# Antibody substitutions against a DUF2007 protein

The target was a DUF2007 domain-containing protein from a Flavobacteriaceae bacterium.

Target sequence: MNRDDFILIFEGSLVNASRIIYELKNSNIHPVVKNQSESSRLAGFGNITEEYTSIYVHIDEIANSKQIINNLRV

Starting antibody Fv, numbered sequentially along each chain: VH: QVQLQESGPGLVKPSETLSLTCAVSGYTINKYKLWGWIRQPPGKGLEWIGSILYDGLTEYNPSLKSRVTISVDTSKNQFSLKLSSVTAADTAVYYCAGGRASDNRFLNWGQGTLVTVSS VL: QSVLTQPPSVSAAPGQKVTISCSGSSSNTGGIIRSWYQQLPGTAPKKLIYDVNKRPSGIPDRFSGSKSGTSATLGITGLQTGDEADYYCGTQRDVFTEVFGGGTKLEIK

Structure prediction before any mutation:
């Protein structure tokens, strides 16, 4: 994310991120969402992919977004 | 060109409140920057204390949250730290730092100030 | 107390290269490791890497960052005696929450 006016407000599982995105949109806050994939090798059992979802909101929406996230207990 | 400078007492008695101010020069505190306090006990690692935006919105390290207040004064281009009920465990070098809130937080650091908690 | 694990120390000879690792927890607890800091003896930390692999202005390209899974790596090539320092990784978790690794002492022998 290269825009100065958008701020990372959450990073975590797709399940938790989807709940946050839904509530943000219900409050007329339109986030930028990036799905990030990570690969790792664990004890010779092959690759394990970890997915992170990153949620960015406009800098003017930070206070409301923080309250929404806190209310979701994520 | 951007400079941050910590100021405040270097000696604080146990149970009292540690109070520091960070003066920012070289640019104006505004909505695009995040400002924070980090400490380092002698011989130990870095511990984030908390951060603040220009409008007063804060986040604190959960382990310190009950004792910490960070404030900003945009008219003076300064932000501050208060840590209440200090003990010897709060002896550390205290740094202020700041940077672009979106992607480059804590780019600029003050020189640090040692605060000793001693009876 | 840190959730980001770094080796306590690494050593290498002048002119060689070294990597310093930083391991986070799963995506539910650690987030993406995005930053690296250098702390020379008696000085404030200096940011070496942001946004995983980007260098602030003034940081030479012999410093590099990368990630794999929940782990990140700082690479330093062309080692100089002046690189002897403590190195910290860092991540962003929640809104403005910052976590530092425990630090790695680089010794130049």
């Amino acid at each position: 994310m290269n825009r100065d006016d958008f701020i990372l407000i959450f990073e975590g599982s797709l399940v938790n991120a989807s709940r946050i995105i839904y509530e943000l949109k219900n409050s007329n806050i339109h986030p930028v969402v990036k799905n990030q994939s990570e690969s790792s090798r664990l004890a010779g059992f092959g690759n394990i992919t970890e997915e992170y979802t990153s949620i960015y909101v406009h800098i003017d929406e930070i206070a409301n977004s923080k309250q929404i996230i806190n209310n979701l207990r994520v | 060109q951007v400079q941050l400078q910590e100021s405040g007492p270097g000696l604080v008695k146990p149970s009292e409140t540690l109070s520091l101010t960070c003066a920012v020069s070289g640019y104006t505190i505004n909505k695009y920057k995040l400002w924070g306090w980090i400490r380092q006990p002698p011989g130990k690692g870095l511990e984030w204390i908390g951060s603040i935006l220009y409008d007063g919105l804060t986040e604190y390290n959960p382990s310190l949250k009950s004792r910490v207040t960070i404030s900003v004064d945009t008219s003076k281009n300064q932000f501050s730290l208060k840590l209440s009920s200090v003990t010897a465990a709060d002896t550390a070098v205290y740094y202020c730092a700041g940077g672009r809130a979106s992607d480059n937080r804590f780019l600029n650091w003050g020189q640090g100030t040692l605060v000793t908690v001693s009876s | 107390q840190s959730v980001l694990t770094q080796p306590p120390s690494v050593s290498a000879a002048p002119g060689q290269k070294v990597t310093i690792s930083c391991s986070g927890s799963s995506s539910n607890t650690g987030g993406i490791i995005r930053s690296w800091y250098q702390q020379l003896p008696g000085t404030a930390p200096k940011k070496l890497i942001y946004d995983v692999n980007k260098r602030p202005s003034g940081i030479p390209d012999r410093f590099s960052g990368s990630k794999s899974g929940t782990s990140a790596t700082l690479g330093i090539t062309g080692l100089q005696t002046g690189d002897e320092a403590d190195y910290y990784c860092g991540t962003q978790r929640d809104v403005f929450t910052e976590v530092f690794g425990g630090g790695t002492k680089l010794e130049i022998k």

All complexes described here were computer models, so every binding outcome was a prediction rather than a measurement.

## Trial 1: VH K33Y and VH W35L

Together, VH K33Y and VH W35L were predicted to be very helpful compared with the starting design. Neither CDR-H1 position made steady contact with the target, before or after. The contacts changed in CDR-L3 instead. VL V95 moved its backbone hydrogen bond from target I9 to L8 and its packing from target I9 to I7, while VL D94 settled against target I9.

Removing a charge and redistributing aromatic bulk may have reshaped the binding surface indirectly, though neither substitution was tested alone. Both were carried forward, and this design became the incumbent.

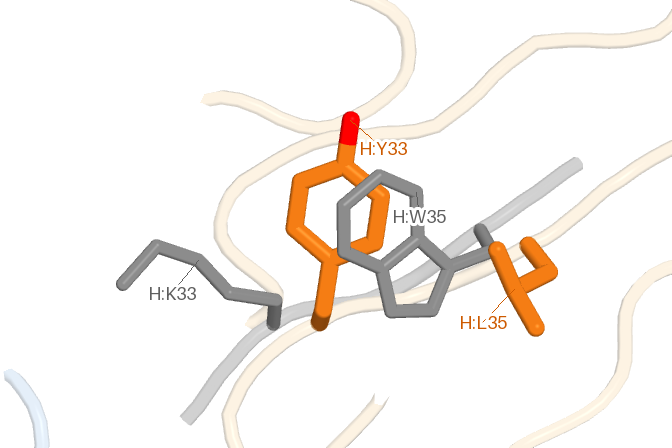
VH K33Y and VH W35L, with old side chains in gray and new ones in orange; target residues, blue in other close-ups, are too distant to appear. These views use one predicted model apiece and draw its polar contacts as dashes; the text counts only contacts that most of the models share.

## Trial 2: VL D51E

VL D51E was predicted to be harmless but brought no gain. It lengthened an acidic CDR-L2 side chain by one carbon, and neither version engaged the target steadily. With the same charge and no contact at stake, there was probably little to change. The incumbent stayed.

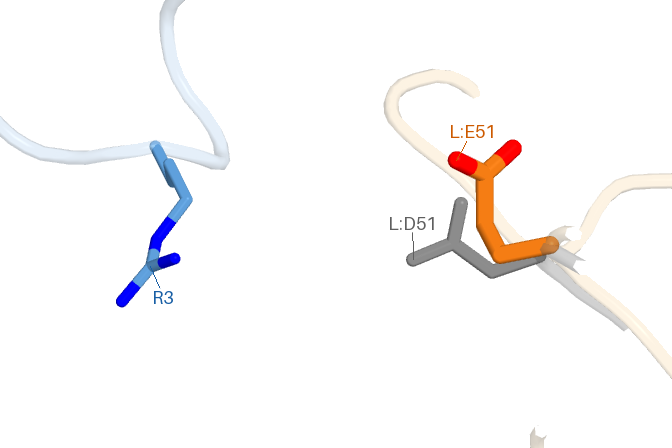
VL D51E, shown with target R3.

## Trial 3: VH K31P

The prediction for VH K31P was strongly harmful. In CDR-H1, the lysine had rested against target I59 and formed a salt bridge with target D60, using both its hydrocarbon stem and its charged tip. Proline only grazed I59 and offered D60 no charge. Those losses, perhaps along with a stiffer backbone, seemed to outweigh new packing between VH Y32 and target D5.

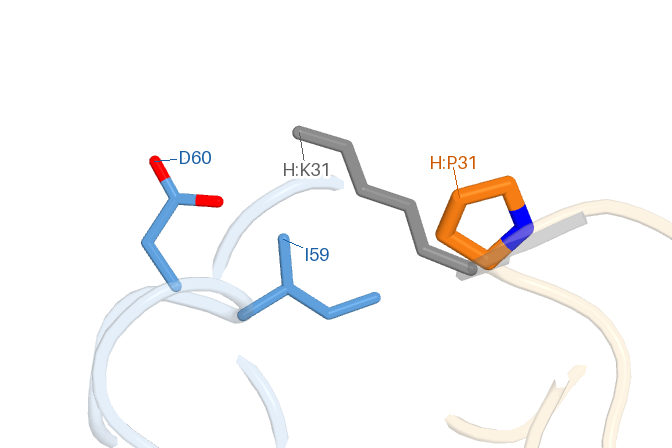
VH K31P beside target I59 and D60.

## Trial 4: VH K31R and VH Y32Q

Pairing VH K31R with VH Y32Q was predicted to be very harmful. Arginine kept the contacts with target I59 and D60 and added a salt bridge to target D5. Glutamine preserved the tyrosine's hydrogen bond to D5, but leaned on target D4 instead of I59.

Elsewhere, VL R34 gained packing with target L8, while VH L53, VH L57 and VL D94 came away from target I62, K66 and I9, respectively. An extra salt bridge apparently could not repay the lost packing, although the blame could not be divided between the substitutions.

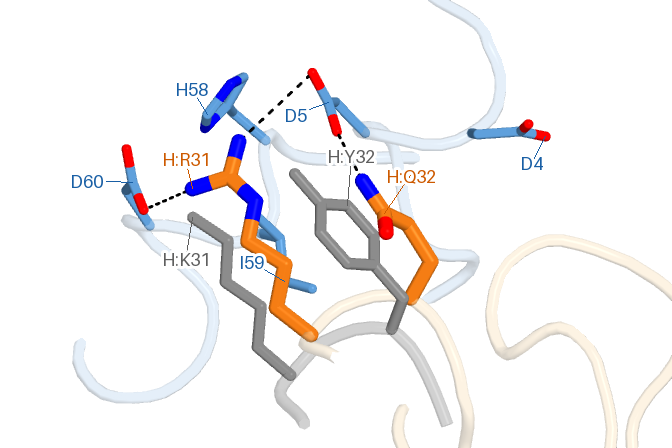
VH K31R and VH Y32Q among target D4, D5, H58, I59 and D60.

## Trial 5: VL I32Q and VL D94F

VL I32Q with VL D94F came out as highly harmful in the prediction. In CDR-L1, glutamine retained the isoleucine's contacts with target E11 and Y52 but lost target Q36. In CDR-L3, phenylalanine lay against target I69 and V74, whereas aspartate had touched target I9.

Next door, VL V95 lost its packing with target I7 and its backbone hydrogen bond to target L8, which bonded to VH R105 instead. The large ring may have pulled CDR-L3 off the target's strand, but its effect was not isolated.

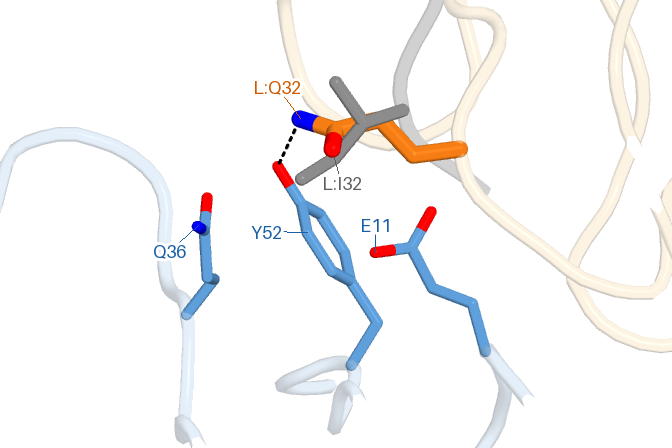
VL I32Q with target E11, Q36 and Y52.

## Trial 6: VH Y32P

A large harmful effect was predicted for VH Y32P. Tyrosine had hydrogen-bonded to target D5 and pressed against target I59, while proline merely brushed these residues and target D4. The binding pose shifted, and neighboring VH K31 lost both target I59 and D60. Proline lacks tyrosine's reach and hydroxyl and restricts the backbone, which probably unsettled this stretch of CDR-H1.

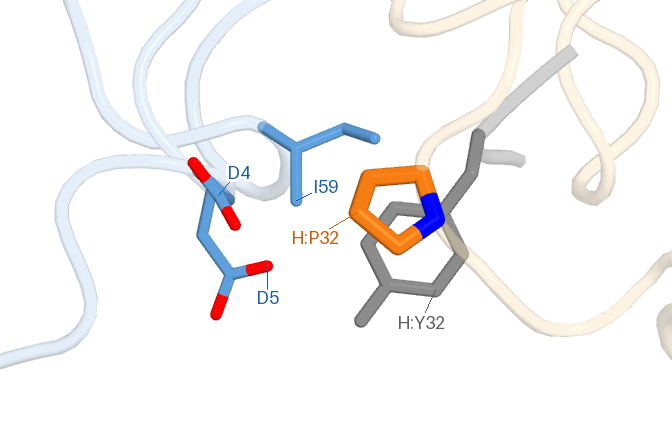
VH Y32P near target D4, D5 and I59.

## Trial 7: VH L57P and VL R34K

The combination of VH L57P and VL R34K was predicted to be harmless, roughly matching the incumbent without replacing it. In CDR-H2, leucine had covered target I62, A63 and K66 on a helix, and proline reached only A63. In CDR-L1, lysine maintained the arginine's salt bridge to target E11, though nearby VL I32 lost target Q36. Some of the leucine's packing thus looked dispensable, unless the two substitutions offset each other.

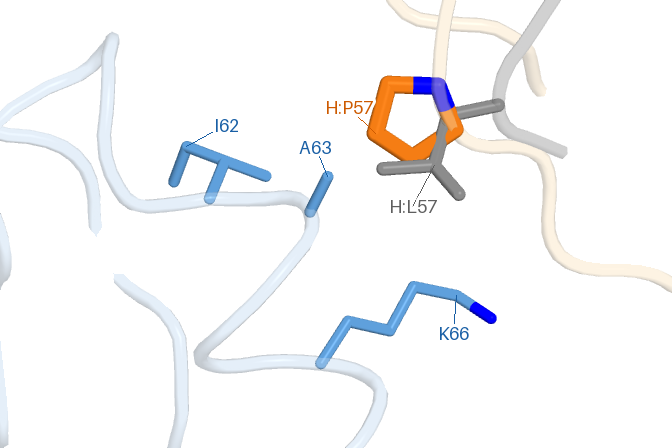
VH L57P facing target I62, A63 and K66.

## Trial 8: VL V95M

VL V95M was predicted to be harmful. Methionine kept this CDR-L3 position's packing with target I7 and backbone hydrogen bond with target L8, and also reached target I62. However, the framework residue VL K67 lost its salt bridge to target E38. Accommodating a longer side chain may have disturbed the fit farther away.

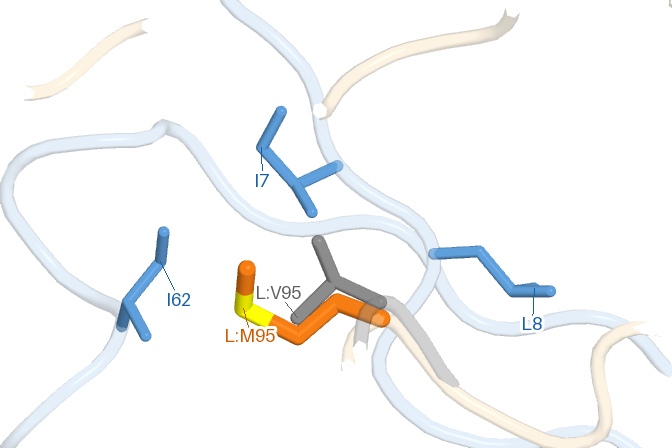
VL V95M with target I7, L8 and I62.

## Trial 9: VL V95L

At the same position, VL V95L was predicted to be very harmful. Leucine gave up target I7 and the backbone bond to target L8, sitting instead against target I9, I62 and K66. The backbone bond between VL R93 and target E11 also disappeared, as did some CDR-H2 packing on the helix.

Taken with methionine, this suggested that being hydrophobic was not enough. Valine is compact and favors an extended backbone, which may have suited pairing with the target's strand.

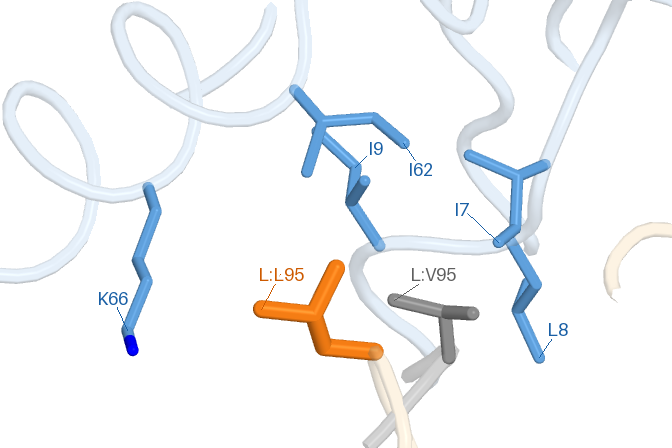
VL V95L amid target I7, L8, I9, I62 and K66.

## Trial 10: VH L57F

Modeling marked VH L57F as strongly harmful. Phenylalanine touched target I62, A63 and K66 just as leucine had, and no contact was lost elsewhere, so the contacts did not explain the result. Since the smaller proline had been tolerated in trial 7, one possibility was that the ring was too bulky to sit comfortably against the helix.

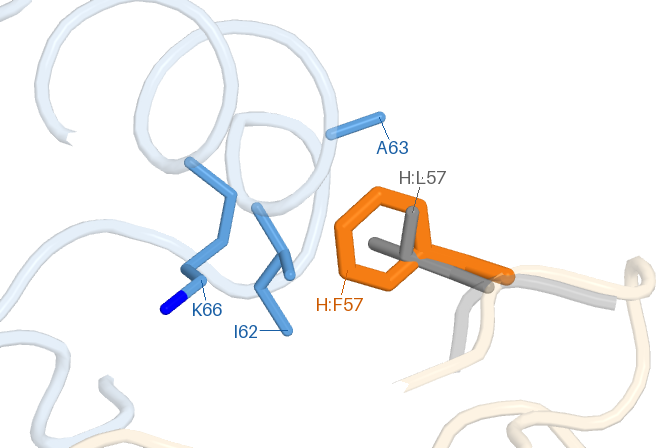
VH L57F alongside target I62, A63 and K66.

## Trial 11: VH L57F and VH D103S

Combined with VH D103S, VH L57F was predicted to be harmful relative to the incumbent. The ring touched target A63 and K66 but not I62. In CDR-H3, serine made no steady contact, replacing an aspartate that had sat near the similarly charged target D4. Target K66 also switched its salt bridge from VH E59 to VL D94.

The penalty was smaller than for VH L57F alone, possibly because serine relieved charge repulsion. VH D103S was never tried by itself.

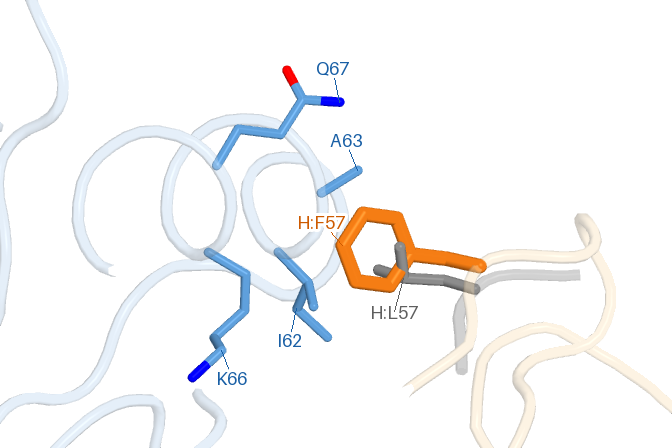
VH L57F with target I62, A63, K66 and Q67.

## Trial 12: VH R100Q and VL F96Y

VH R100Q plus VL F96Y was predicted to be highly harmful. The CDR-H3 arginine had only skimmed target D4, and glutamine found no steady partner. In CDR-L3, tyrosine met target I62 and K66 as phenylalanine had, but VH L53 lost the former and VH L57 the latter. Removing a positive charge near an acidic patch or adding a hydroxyl to a packed surface could each have been responsible.

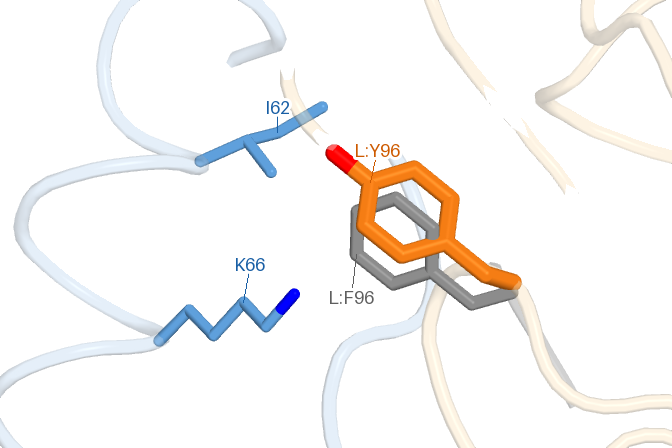
VL F96Y against target I62 and K66.

## Trial 13: VL Q92N

VL Q92N was predicted to be helpful and was carried into the new incumbent. Both glutamine and asparagine made only glancing contact with target L8 and E11, leaving no direct explanation for the gain. The shorter amide may simply have fitted better within CDR-L3.

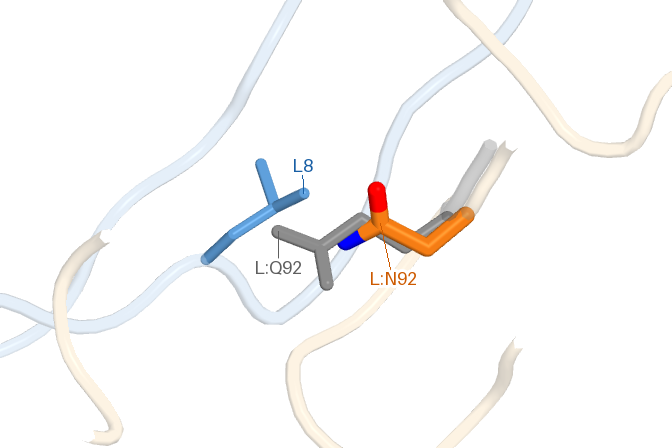
VL Q92N near target L8.

## Trial 14: VH R100K

For VH R100K, the prediction was harmless, with no advantage over the incumbent, which stayed. In that design the arginine formed a salt bridge with target D4, and lysine did the same. Positive charge seemed to matter more here than which group supplied it.

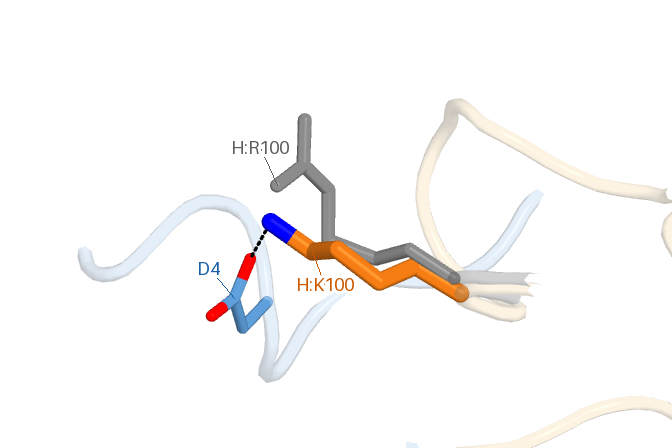
VH R100K beside target D4.

## Trial 15: VL D94V

VL D94V was predicted to be very harmful. Valine lay against target F10 instead of I9, and VL R93 lost its backbone hydrogen bond to target E11. VH L53 also left target I62, and VH S102 lost its hydrogen bond to target D4. As in trial 5, a hydrophobic replacement here coincided with lost backbone pairing, suggesting that aspartate helped keep CDR-L3 aligned.

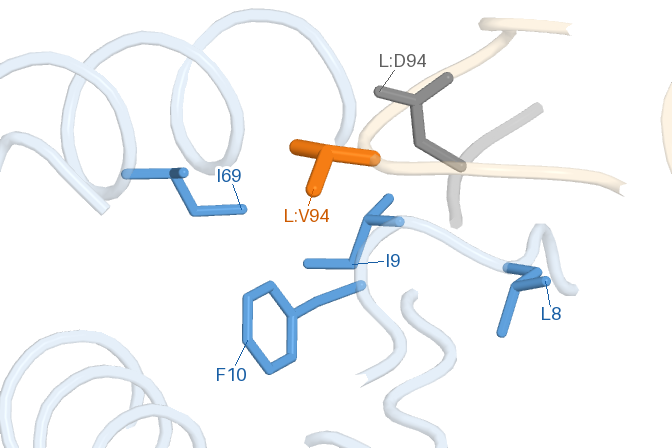
VL D94V with target L8, I9, F10 and I69.

## What the target wanted

The best design carried VH K33Y, VH W35L and VL Q92N, and was predicted to be far better than the start. None of these positions made a firm target contact, so their benefit was probably indirect.

Final sequence: VH: QVQLQESGPGLVKPSETLSLTCAVSGYTINKYYLLGWIRQPPGKGLEWIGSILYDGLTEYNPSLKSRVTISVDTSKNQFSLKLSSVTAADTAVYYCAGGRASDNRFLNWGQGTLVTVSS VL: QSVLTQPPSVSAAPGQKVTISCSGSSSNTGGIIRSWYQQLPGTAPKKLIYDVNKRPSGIPDRFSGSKSGTSATLGITGLQTGDEADYYCGTNRDVFTEVFGGGTKLEIK

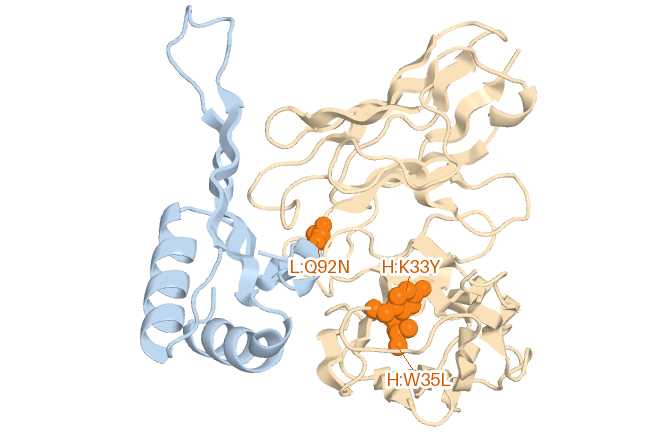
The final complex, with the target in pale blue, the binder in pale orange and side chains changed from the start as orange spheres.

Along the target's I7 to E11 strand, the predictions favored backbone pairing through VL R93 and V95, with aspartate at VL 94 and compact valine at VL 95. Nearby, VL I32 packed against target E11, Q36 and Y52, and positive side chains at VL 34 and 67 met target E11 and E38.

Around the acidic target residues D4, D5 and D60, they favored lysine at VH 31, tyrosine at VH 32, and arginine or lysine at VH 100. The target helix bearing I62 and K66 took hydrophobic packing from VH L53, VH L57 and VL F96, plus a salt bridge from VH E59.

The predictions argued against proline at VH 31 or 32, phenylalanine at VH 57, hydrophobic replacements at VL 94 and larger side chains at VL 95. They favored keeping the contacting residues and adjusting their neighbors in the loops.